User: The target is radial spoke head 1 from Thoracicalcarea, possibly a single domain of it: MIEQRPGEKTGEAEFHFPNGDSYSGGYKIWPEEKIKSYGIMRHGEGTYTTQDGGRYSGDWMEDCLEGQVTIQYPDGSSFEGTLQDGHYSGPGRYRFPDGSYFEGSFVGSQVTGQGIWVDAEGQQWRGEFAPDKALSLRFKHNL

The starting antibody Fv is: VH: EVQLVESGGGLVKPGGSLKLSCAASGFLFSIYDMSWVRQTPEKRLELVAHISSGDSDTYYPDTVKGRFTISRDNAKNTLYLQMSSLKSEDTAMYYCTRVREASRAFAYWGQGTTLTVSS VL: DIVMTQSHKFMSTSVGDRVSITCKASQDIFNYLAWYQQRPGQSPKLLIYSASTRNTGVPDRFTGSGSGTDFTFTISSVQAEDLAVYYCQQAYSLPATFGGGTKLEIK

The two are predicted to dock like this:
């Protein structure tokens, strides 16, 4: 746990934003000497929900979603794995709307190295994966 | 890999208008704060506009307030800057930036797009 | 607005030297200070945030120190590729403001 600063307060609540997004989970309030608007940042376990149905769950560290996450995209695709600086990093699973998925390693949100592809019928395909046009199009990271 | 790609710059006469775009990829655009920062011909850096995730807050320095509007389209992963009533002092390289949340530093910068305001 | 001052616009150094660049804030900004490197023809790149924390991938020779109003950015052993302009930026209050920059020249 990061050392708590004087005047710092934490809690859990549900927030609704002007664009229709919401956040439910842990938060931290900085003393007013910070950014004037809110001084509130997402902190702890929480879920950010976009108005179009996206869901971004995991541990928030001062407004940063890092480490183990679960993401449901509006188009029905999803990601479970590790996030770093807003992109997929390390072990993870990316699932397409048709139920097929890739499980393996990500660098900069791109598939790399050894992994497993499972098609919509459940057939498994093992091999070496690299970022290329065909794989990039199939993963379409809606980012 | 995080990518921010600005477009829409050009040559504009004083009093004119122009809209800049920034295409974002390689990160979860909708959950991060974004800013426009410009670099003048004298190489000074200045914040031009800021927008929070969820569009809950926008900020403009007095030099551009009322003339510039920042907006975002999270479905398209795109940041915008609408500029109007342009002045010669608005001449600069305009950068799209992603704000590092807790530190409020500018963690990622695009390549920039140039605006020249000249008669 | 918080004024950020870098007293030296230019500094000249040699490969292998230790160089320090200073930045002063017009009011207490605690540790909300960032340092950027801008190489010729490139966009600024974040090196240090929160006064002393290196951004991912930044070499160990780059360090930041200070708090309150007085901050220092140090390159422990200058390399040829460190030819750039270095900017400080306060992240304490809006609007975020930058120092005027310090251009490091390598002989």
């Amino acid at each position: 746990m990061i050392e708590q600063r004087p005047g710092e307060k934490t809690g859990e609540a549900e927030f609704h934003f002007p664009n229709g997004d919401s956040y439910s989970g842990g938060y931290k309030i900085w003393p007013e000497e910070k950014i004037k608007s809110y001084g509130i940042m997402r902190h702890g376990e929480g879920t950010y929900t976009t108005q179009d149905g996206g869901r971004y769950s995991g541990d928030w560290m001062e407004d940063c979603l890092e480490g183990q996450v679960t993401i449901q995209y509006p188009d029905g695709s999803s990601f479970e794995g590790t996030l770093q600086d807003g992109h997929y990093s390390g072990p993870g699973r990316y699932r397409f709307p048709d139920g097929s998925y890739f499980e393996g390693s990500f660098v900069g949100s791109q598939v790399t190295g050894q992994g497993i592809w499972v098609d919509a019928e459940g057939q498994q395909w093992r091999g070496e994966f690299a970022p290329d046009k065909a794989l990039s199009l199939r993963f379409k990271h809606n980012l | 890999e995080v990518q921010l790609v600005e477009s829409g710059g050009g040559l504009v006469k004083p009093g004119g208008s122009l809209k800049l775009s920034c295409a974002a990829s390689g990160f979860l655009f909708s959950i991060y704060d974004m800013s426009w920062v410009r670099q003048t011909p004298e190489k000074r850096l200045e914040l031009v506009a800021h927008i929070s995730s969820g569009d809950s807050d926008t900020y403009y320095p007095d030099t551009v307030k009322g003339r510039f509007t920042i907006s975002r389209d999270n479905a398209k992963n795109t940041l915008y800057l609408q500029m109007s009533s342009l002045k010669s002092e608005d001449t600069a390289m305009y950068y799209c930036t992603r704000v590092r949340e807790a530190s409020r530093a500018f963690a990622y910068w695009g390549q920039g797009t140039t605006l020249t305001v000249s008669s | 607005d918080i004024v950020m001052t870098q007293s030296h616009k230019f500094m000249s150094t040699s490969v292998g030297d230790r160089v320090s660049i200073t930045c002063k804030a017009s009011q207490d900004i605690f540790n909300y200070l960032a340092w950027y490197q801008q190489r010729p023809g490139q966009s600024p790149k974040l090196l240090i945030y929160s006064a002393s924390t290196r951004n991912t991938g930044v070499p160990d020779r780059f360090t930041g120190s200070g708090s309150g109003t007085d901050f220092t950015f140090t390159i422990s052993s200058v390399q040829a590729e460190d030819l750039a302009v270095y900017y400080c930026q306060q992240a304490y209050s809006l609007p975020a403001t930058f120092g005027g920059g310090t251009k490091l020249e390598i002989k």

How does it sit?

Model: With each chain numbered sequentially, heavy-chain L28 and I31 lie against a hydrophobic patch including target Y48, Y56, W60 and Y73. The second heavy-chain loop meets target F17 to N19, while heavy-chain R98 and R104 pair with target D85 and D63. The light chain reaches target R5 and I35. All structures and binding effects here are computed estimates that only experiments could confirm.

User: What does heavy-chain F to W at position 27 do?

Model: Predicted binding is stronger, making this candidate the reference, the design to build on and compare against. F27 only grazes target G86 and L143, and W27 has no lasting target contact, so the contacts don't explain the gain.

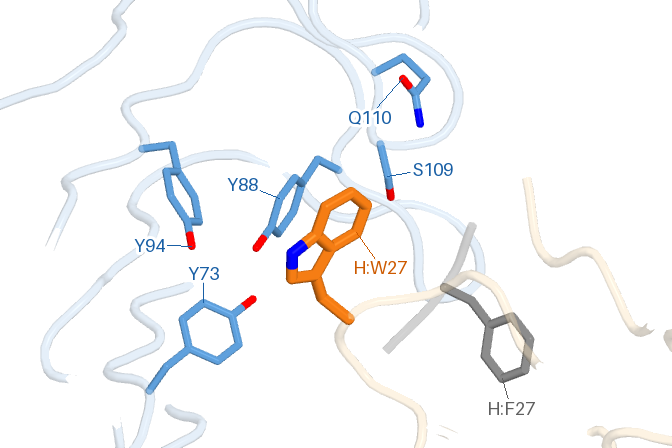
Heavy-chain F to W at position 27, old binder overlaid on the new pose, with the old side chain gray, the new orange, and target Y73, Y88 and Y94 blue. These views use one predicted model apiece and draw its polar contacts as dashes; the discussion ignores those that don't recur across predictions.

User: And heavy-chain S to A at position 53 with S to W at position 103?

Model: Computed binding goes up, and both mutations join the reference. A53 brushes target R42 and Y48 much as serine does. S103 has no steady partner, whereas W103 rests against target Y38. That added aromatic surface may help, but neither mutation is tested alone.

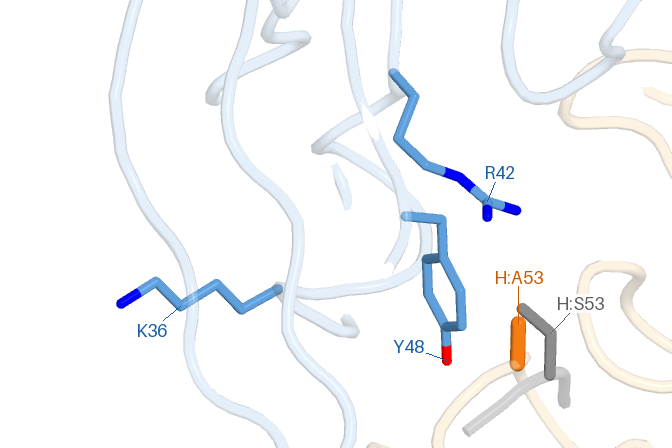
Heavy-chain S to A at position 53, with target K36, R42 and Y48.

User: What about heavy-chain L to K at position 28 with light-chain T to S at position 56?

Model: This is a far poorer predicted binder, and the reference stands. L28 nestles against target Y56, I71 and Y73, while T56 only skims target Q84 and D85. Putting a charge in the hydrophobic patch is the likelier problem, though the mutations come together and the candidate has no reliable pose.

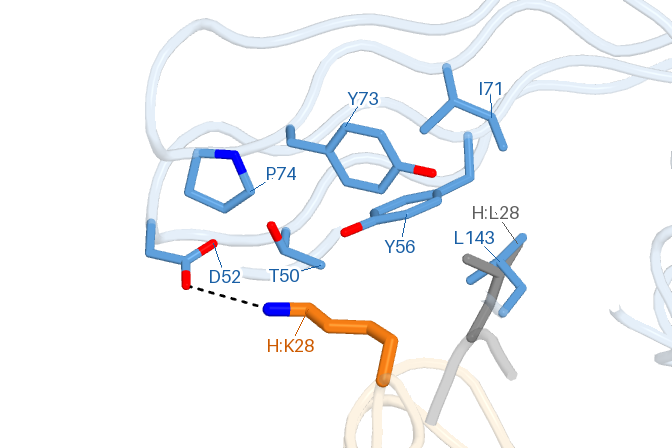
Heavy-chain L to K at position 28, with target Y56, I71 and Y73.

User: Heavy-chain Y to F at position 32?

Model: The modelled interaction gets much weaker. Y32 touches target C64 and hydrogen-bonds to the backbone of target L65. Phenylalanine lacks the hydroxyl for that bond and lies against target G86 instead, suggesting that the hydroxyl anchors this loop.

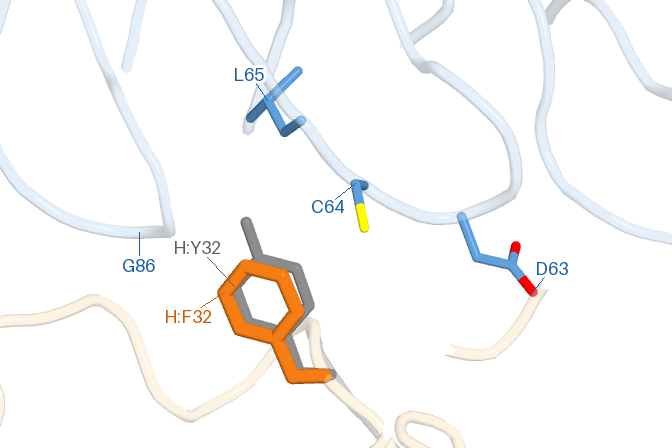
Heavy-chain Y to F at position 32, with target C64, L65 and G86.

User: How does light-chain Y to W at position 32 fare?

Model: Predicted binding is about the same, so tyrosine stays. Tryptophan keeps touching target R5 and reaches target W30 and E33, but loses the hydrogen bond to R5, and light-chain Y92 leaves W30. These changes may cancel out.

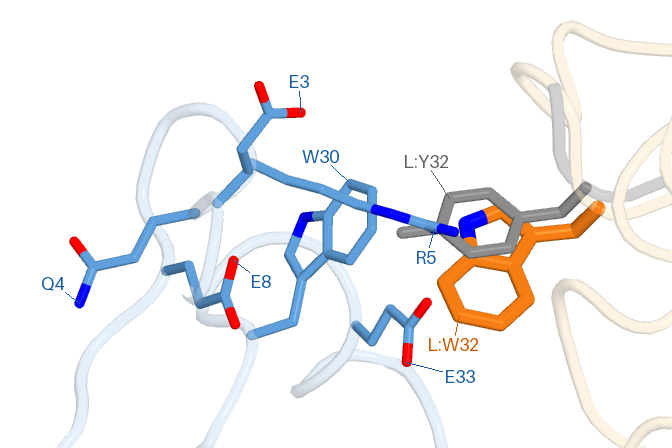
Light-chain Y to W at position 32, with target R5, W30 and E33.

User: And heavy-chain S to G at position 56?

Model: It is expected to hurt badly. Serine sits against target F17, and the glycine candidate cannot be placed with confidence. Removing the side chain may both cost that contact and loosen the loop.

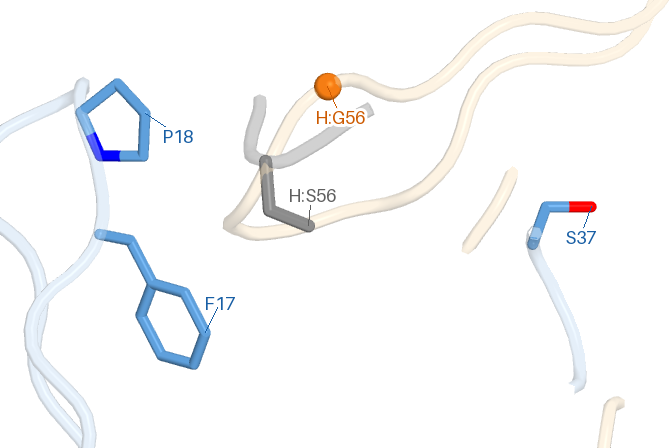
Heavy-chain S to G at position 56, with target F17 and P18.

User: What about heavy-chain R to K at position 100?

Model: The modelled interaction gets stronger, and this becomes the reference. Both residues form a salt bridge with target D85, so the benefit may be indirect. Heavy-chain D33 gains a salt bridge with target K36 and heavy-chain H50 meets target I35, although heavy-chain R104 leaves target Y38.

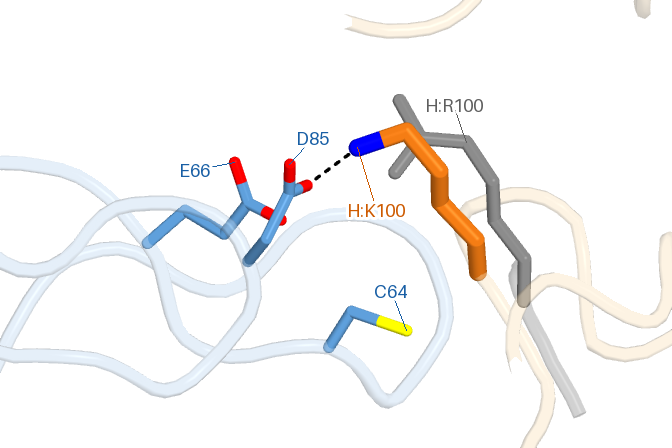
Heavy-chain R to K at position 100, with target C64, E66 and D85.

User: Heavy-chain D to N at position 33?

Model: This is a better predicted binder and the new reference. Aspartate forms salt bridges with target K36 and R42 but sits near the negative target D63. Asparagine, similar in size but neutral, gives up those bridges and hydrogen-bonds to D63. Relieving the repulsion plausibly outweighs the loss.

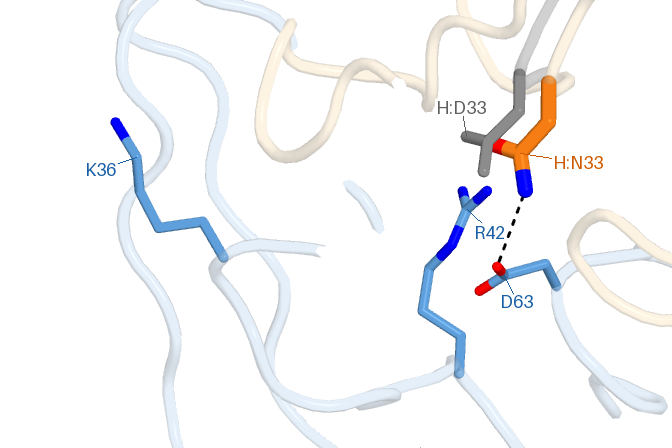
Heavy-chain D to N at position 33, with target K36, R42 and D63.

User: What does heavy-chain A to I at position 102 do?

Model: Computed binding goes down sharply. Both residues touch target M41, but alanine's backbone hydrogen bond with target E62 disappears, as do heavy-chain D57's bonds to the backbone of target K36 and S37. The branched side chain may hold the loop away.

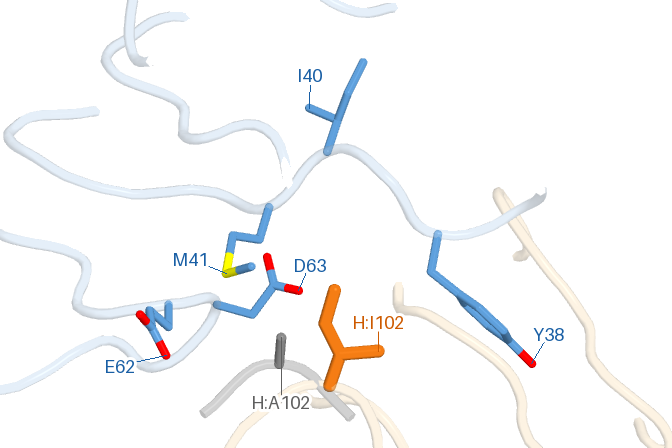
Heavy-chain A to I at position 102, with target M41 and E62.

User: And light-chain Y to K at position 92?

Model: Predicted binding is weaker. Y92 leans on target R5, and its backbone hydrogen-bonds to target R5 and W30. Lysine trades these for a salt bridge with target E32, while heavy-chain W103 loses target E32, G39 and M41. The charge pair apparently cannot compensate.

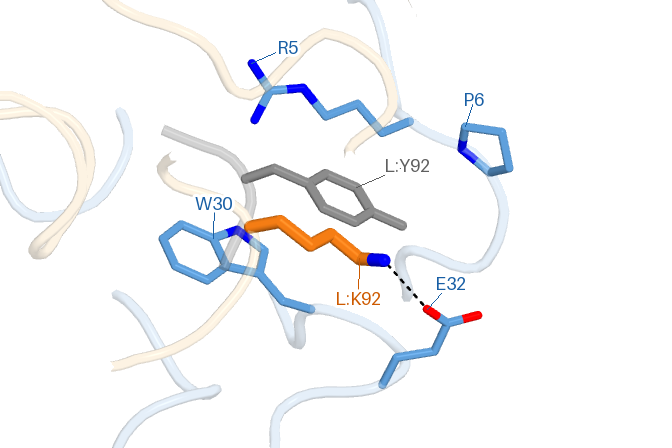
Light-chain Y to K at position 92, with target R5, W30 and E32.

User: How about heavy-chain Y to D at position 32 with light-chain L to N at position 94?

Model: The pair is expected to hurt. Aspartate loses tyrosine's hold on target C64, L65 and G86. N94 lacks leucine's backbone hydrogen bonds to target E32 and K34, merely brushing target K36 to Y38. The pose shifts, and either mutation could be responsible.

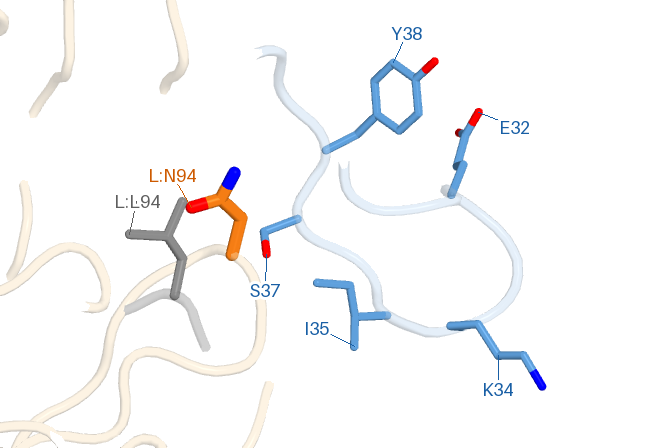
Light-chain L to N at position 94, with target E32, K34 and Y38.

User: Heavy-chain N to R at position 33?

Model: Predicted binding is much weaker. Arginine replaces the hydrogen bond to target D63 with a salt bridge, but heavy-chain A53 loses target Y48 and heavy-chain D57 loses target I35. It may be too bulky here, or unwelcome near the positive target R42.

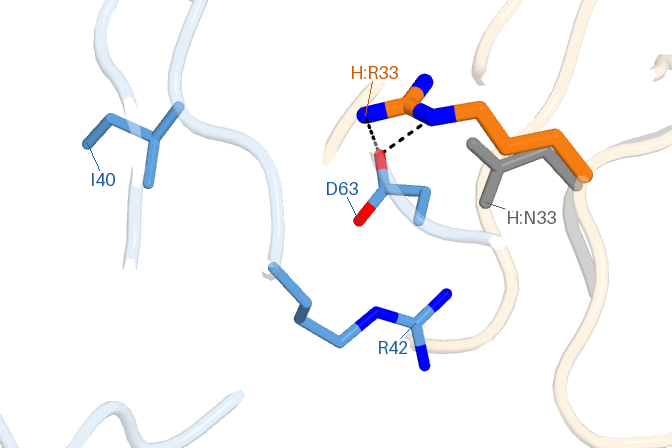
Heavy-chain N to R at position 33, with target I40, R42 and D63.

User: What about heavy-chain D to S at position 55?

Model: Computed binding goes down. Aspartate rests against target N19, whereas serine scarcely reaches target P18. Neighbouring heavy-chain A53 and D57 also lose contacts, so despite some gains elsewhere, aspartate seems to seat this loop better.

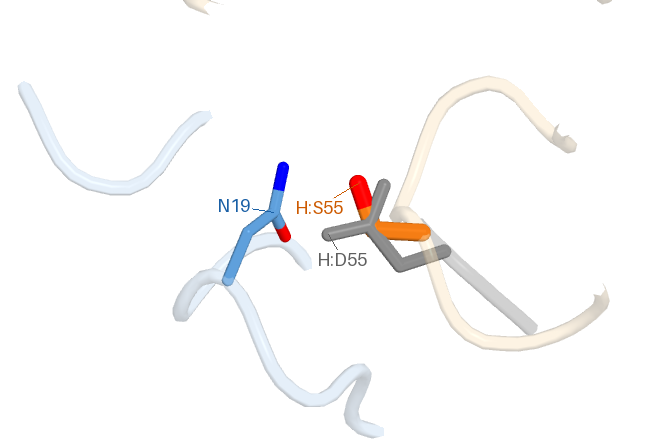
Heavy-chain D to S at position 55, with target N19.

User: And heavy-chain W to N at position 103 with A to H at position 107?

Model: The modelled interaction gets far weaker. In the reference, W103 spans target W30, E32, I35, G39 and M41, while asparagine finds no steady partner. H107 adds a contact with target D85 that alanine lacks. Losing the broad ring probably dominates, though the pair doesn't isolate it.

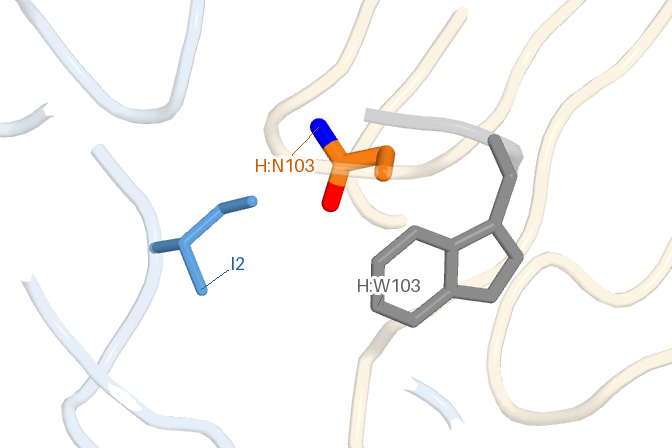
Heavy-chain W to N at position 103, old binder overlaid on the new pose, with target I2.

User: How does heavy-chain G to I at position 54 fare?

Model: The candidate is a much poorer predicted binder. Glycine's backbone hydrogen-bonds to target N19 and Y48. Isoleucine instead presses against target F17 and R42, and the pose shifts, suggesting that the close backbone approach leaves no room for a bulky side chain.

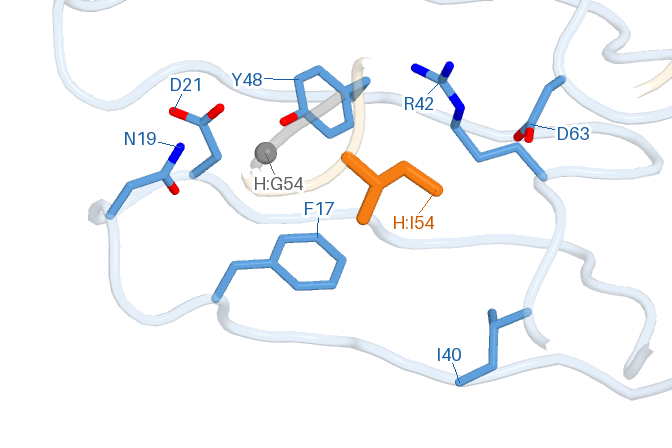
Heavy-chain G to I at position 54, with target F17, N19, R42 and Y48.

User: Light-chain T to Y at position 56?

Model: Computed binding is essentially unchanged, so threonine stays. Tyrosine turns a glancing touch on target Q84 and D85 into fuller contact, but extra surface there seems to matter little.

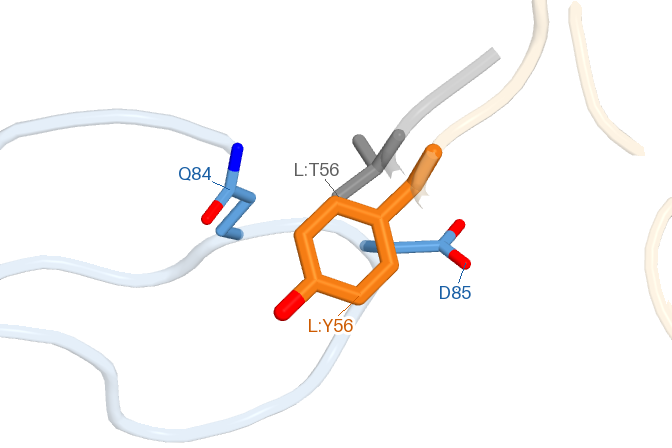
Light-chain T to Y at position 56, with target Q84 and D85.

User: What about heavy-chain G to A at position 26 with S to D at position 56?

Model: The modelled interaction gets weaker. A26 loses glycine's faint contacts, including target H87 and S109. D56 keeps serine's contact with target F17 and adds target P18, but the pose shifts and heavy-chain A53 leaves target Y48. Either mutation might be reseating the loops.

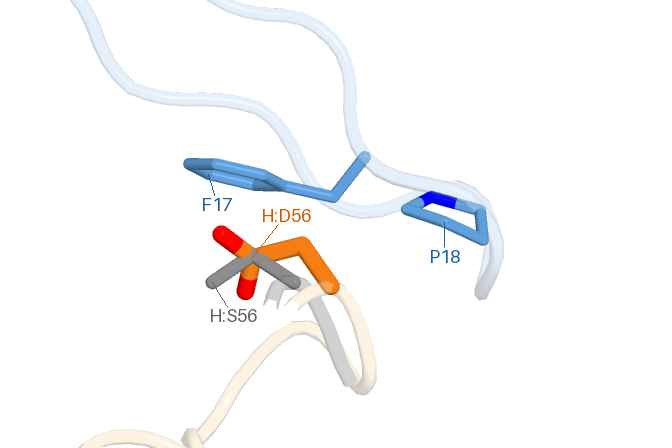
Heavy-chain S to D at position 56, with target F17 and P18.

User: Which design comes out best?

Model: The standing reference, a far better predicted binder than the start. It carries heavy-chain W27, N33, A53, K100 and W103, with the light chain unchanged: VH: EVQLVESGGGLVKPGGSLKLSCAASGWLFSIYNMSWVRQTPEKRLELVAHISAGDSDTYYPDTVKGRFTISRDNAKNTLYLQMSSLKSEDTAMYYCTRVKEAWRAFAYWGQGTTLTVSS VL: DIVMTQSHKFMSTSVGDRVSITCKASQDIFNYLAWYQQRPGQSPKLLIYSASTRNTGVPDRFTGSGSGTDFTFTISSVQAEDLAVYYCQQAYSLPATFGGGTKLEIK

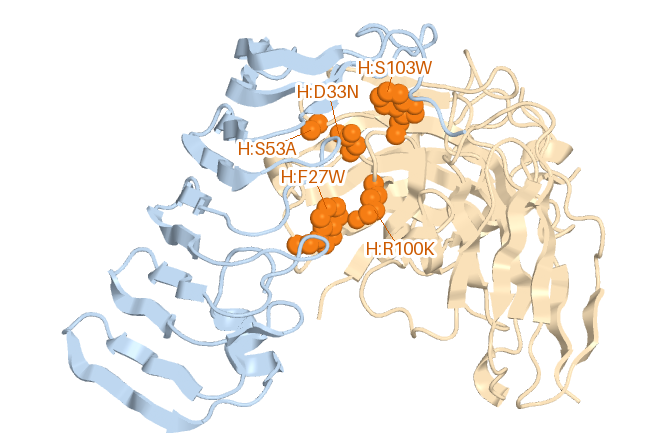
The whole final complex, target pale blue and binder pale orange, with side chains that differ from the start as orange spheres.

User: What does this target want from a binder?

Model: The predictions favor an interface led by the heavy chain. In its first loop, they favor hydrophobic L28 and I31 on the target's aromatic patch, Y32 with its hydroxyl, and compact, neutral N33 beside target D63. In the second, they favor G54 for a close backbone approach, followed by D55, S56 and D57. In the third, they favor lysine at position 100 near target D85, a small A102 and, probably, the broad ring of W103. Heavy-chain W27 is preferred for unclear reasons, and light-chain Y92 suits target R5 and W30.

They disfavor bulk at heavy-chain positions 54 and 102, glycine at heavy-chain 56, aspartate or arginine at heavy-chain 33, and probably charge at heavy-chain 28. They also argue against adding a salt bridge at the expense of existing packing and backbone hydrogen bonds.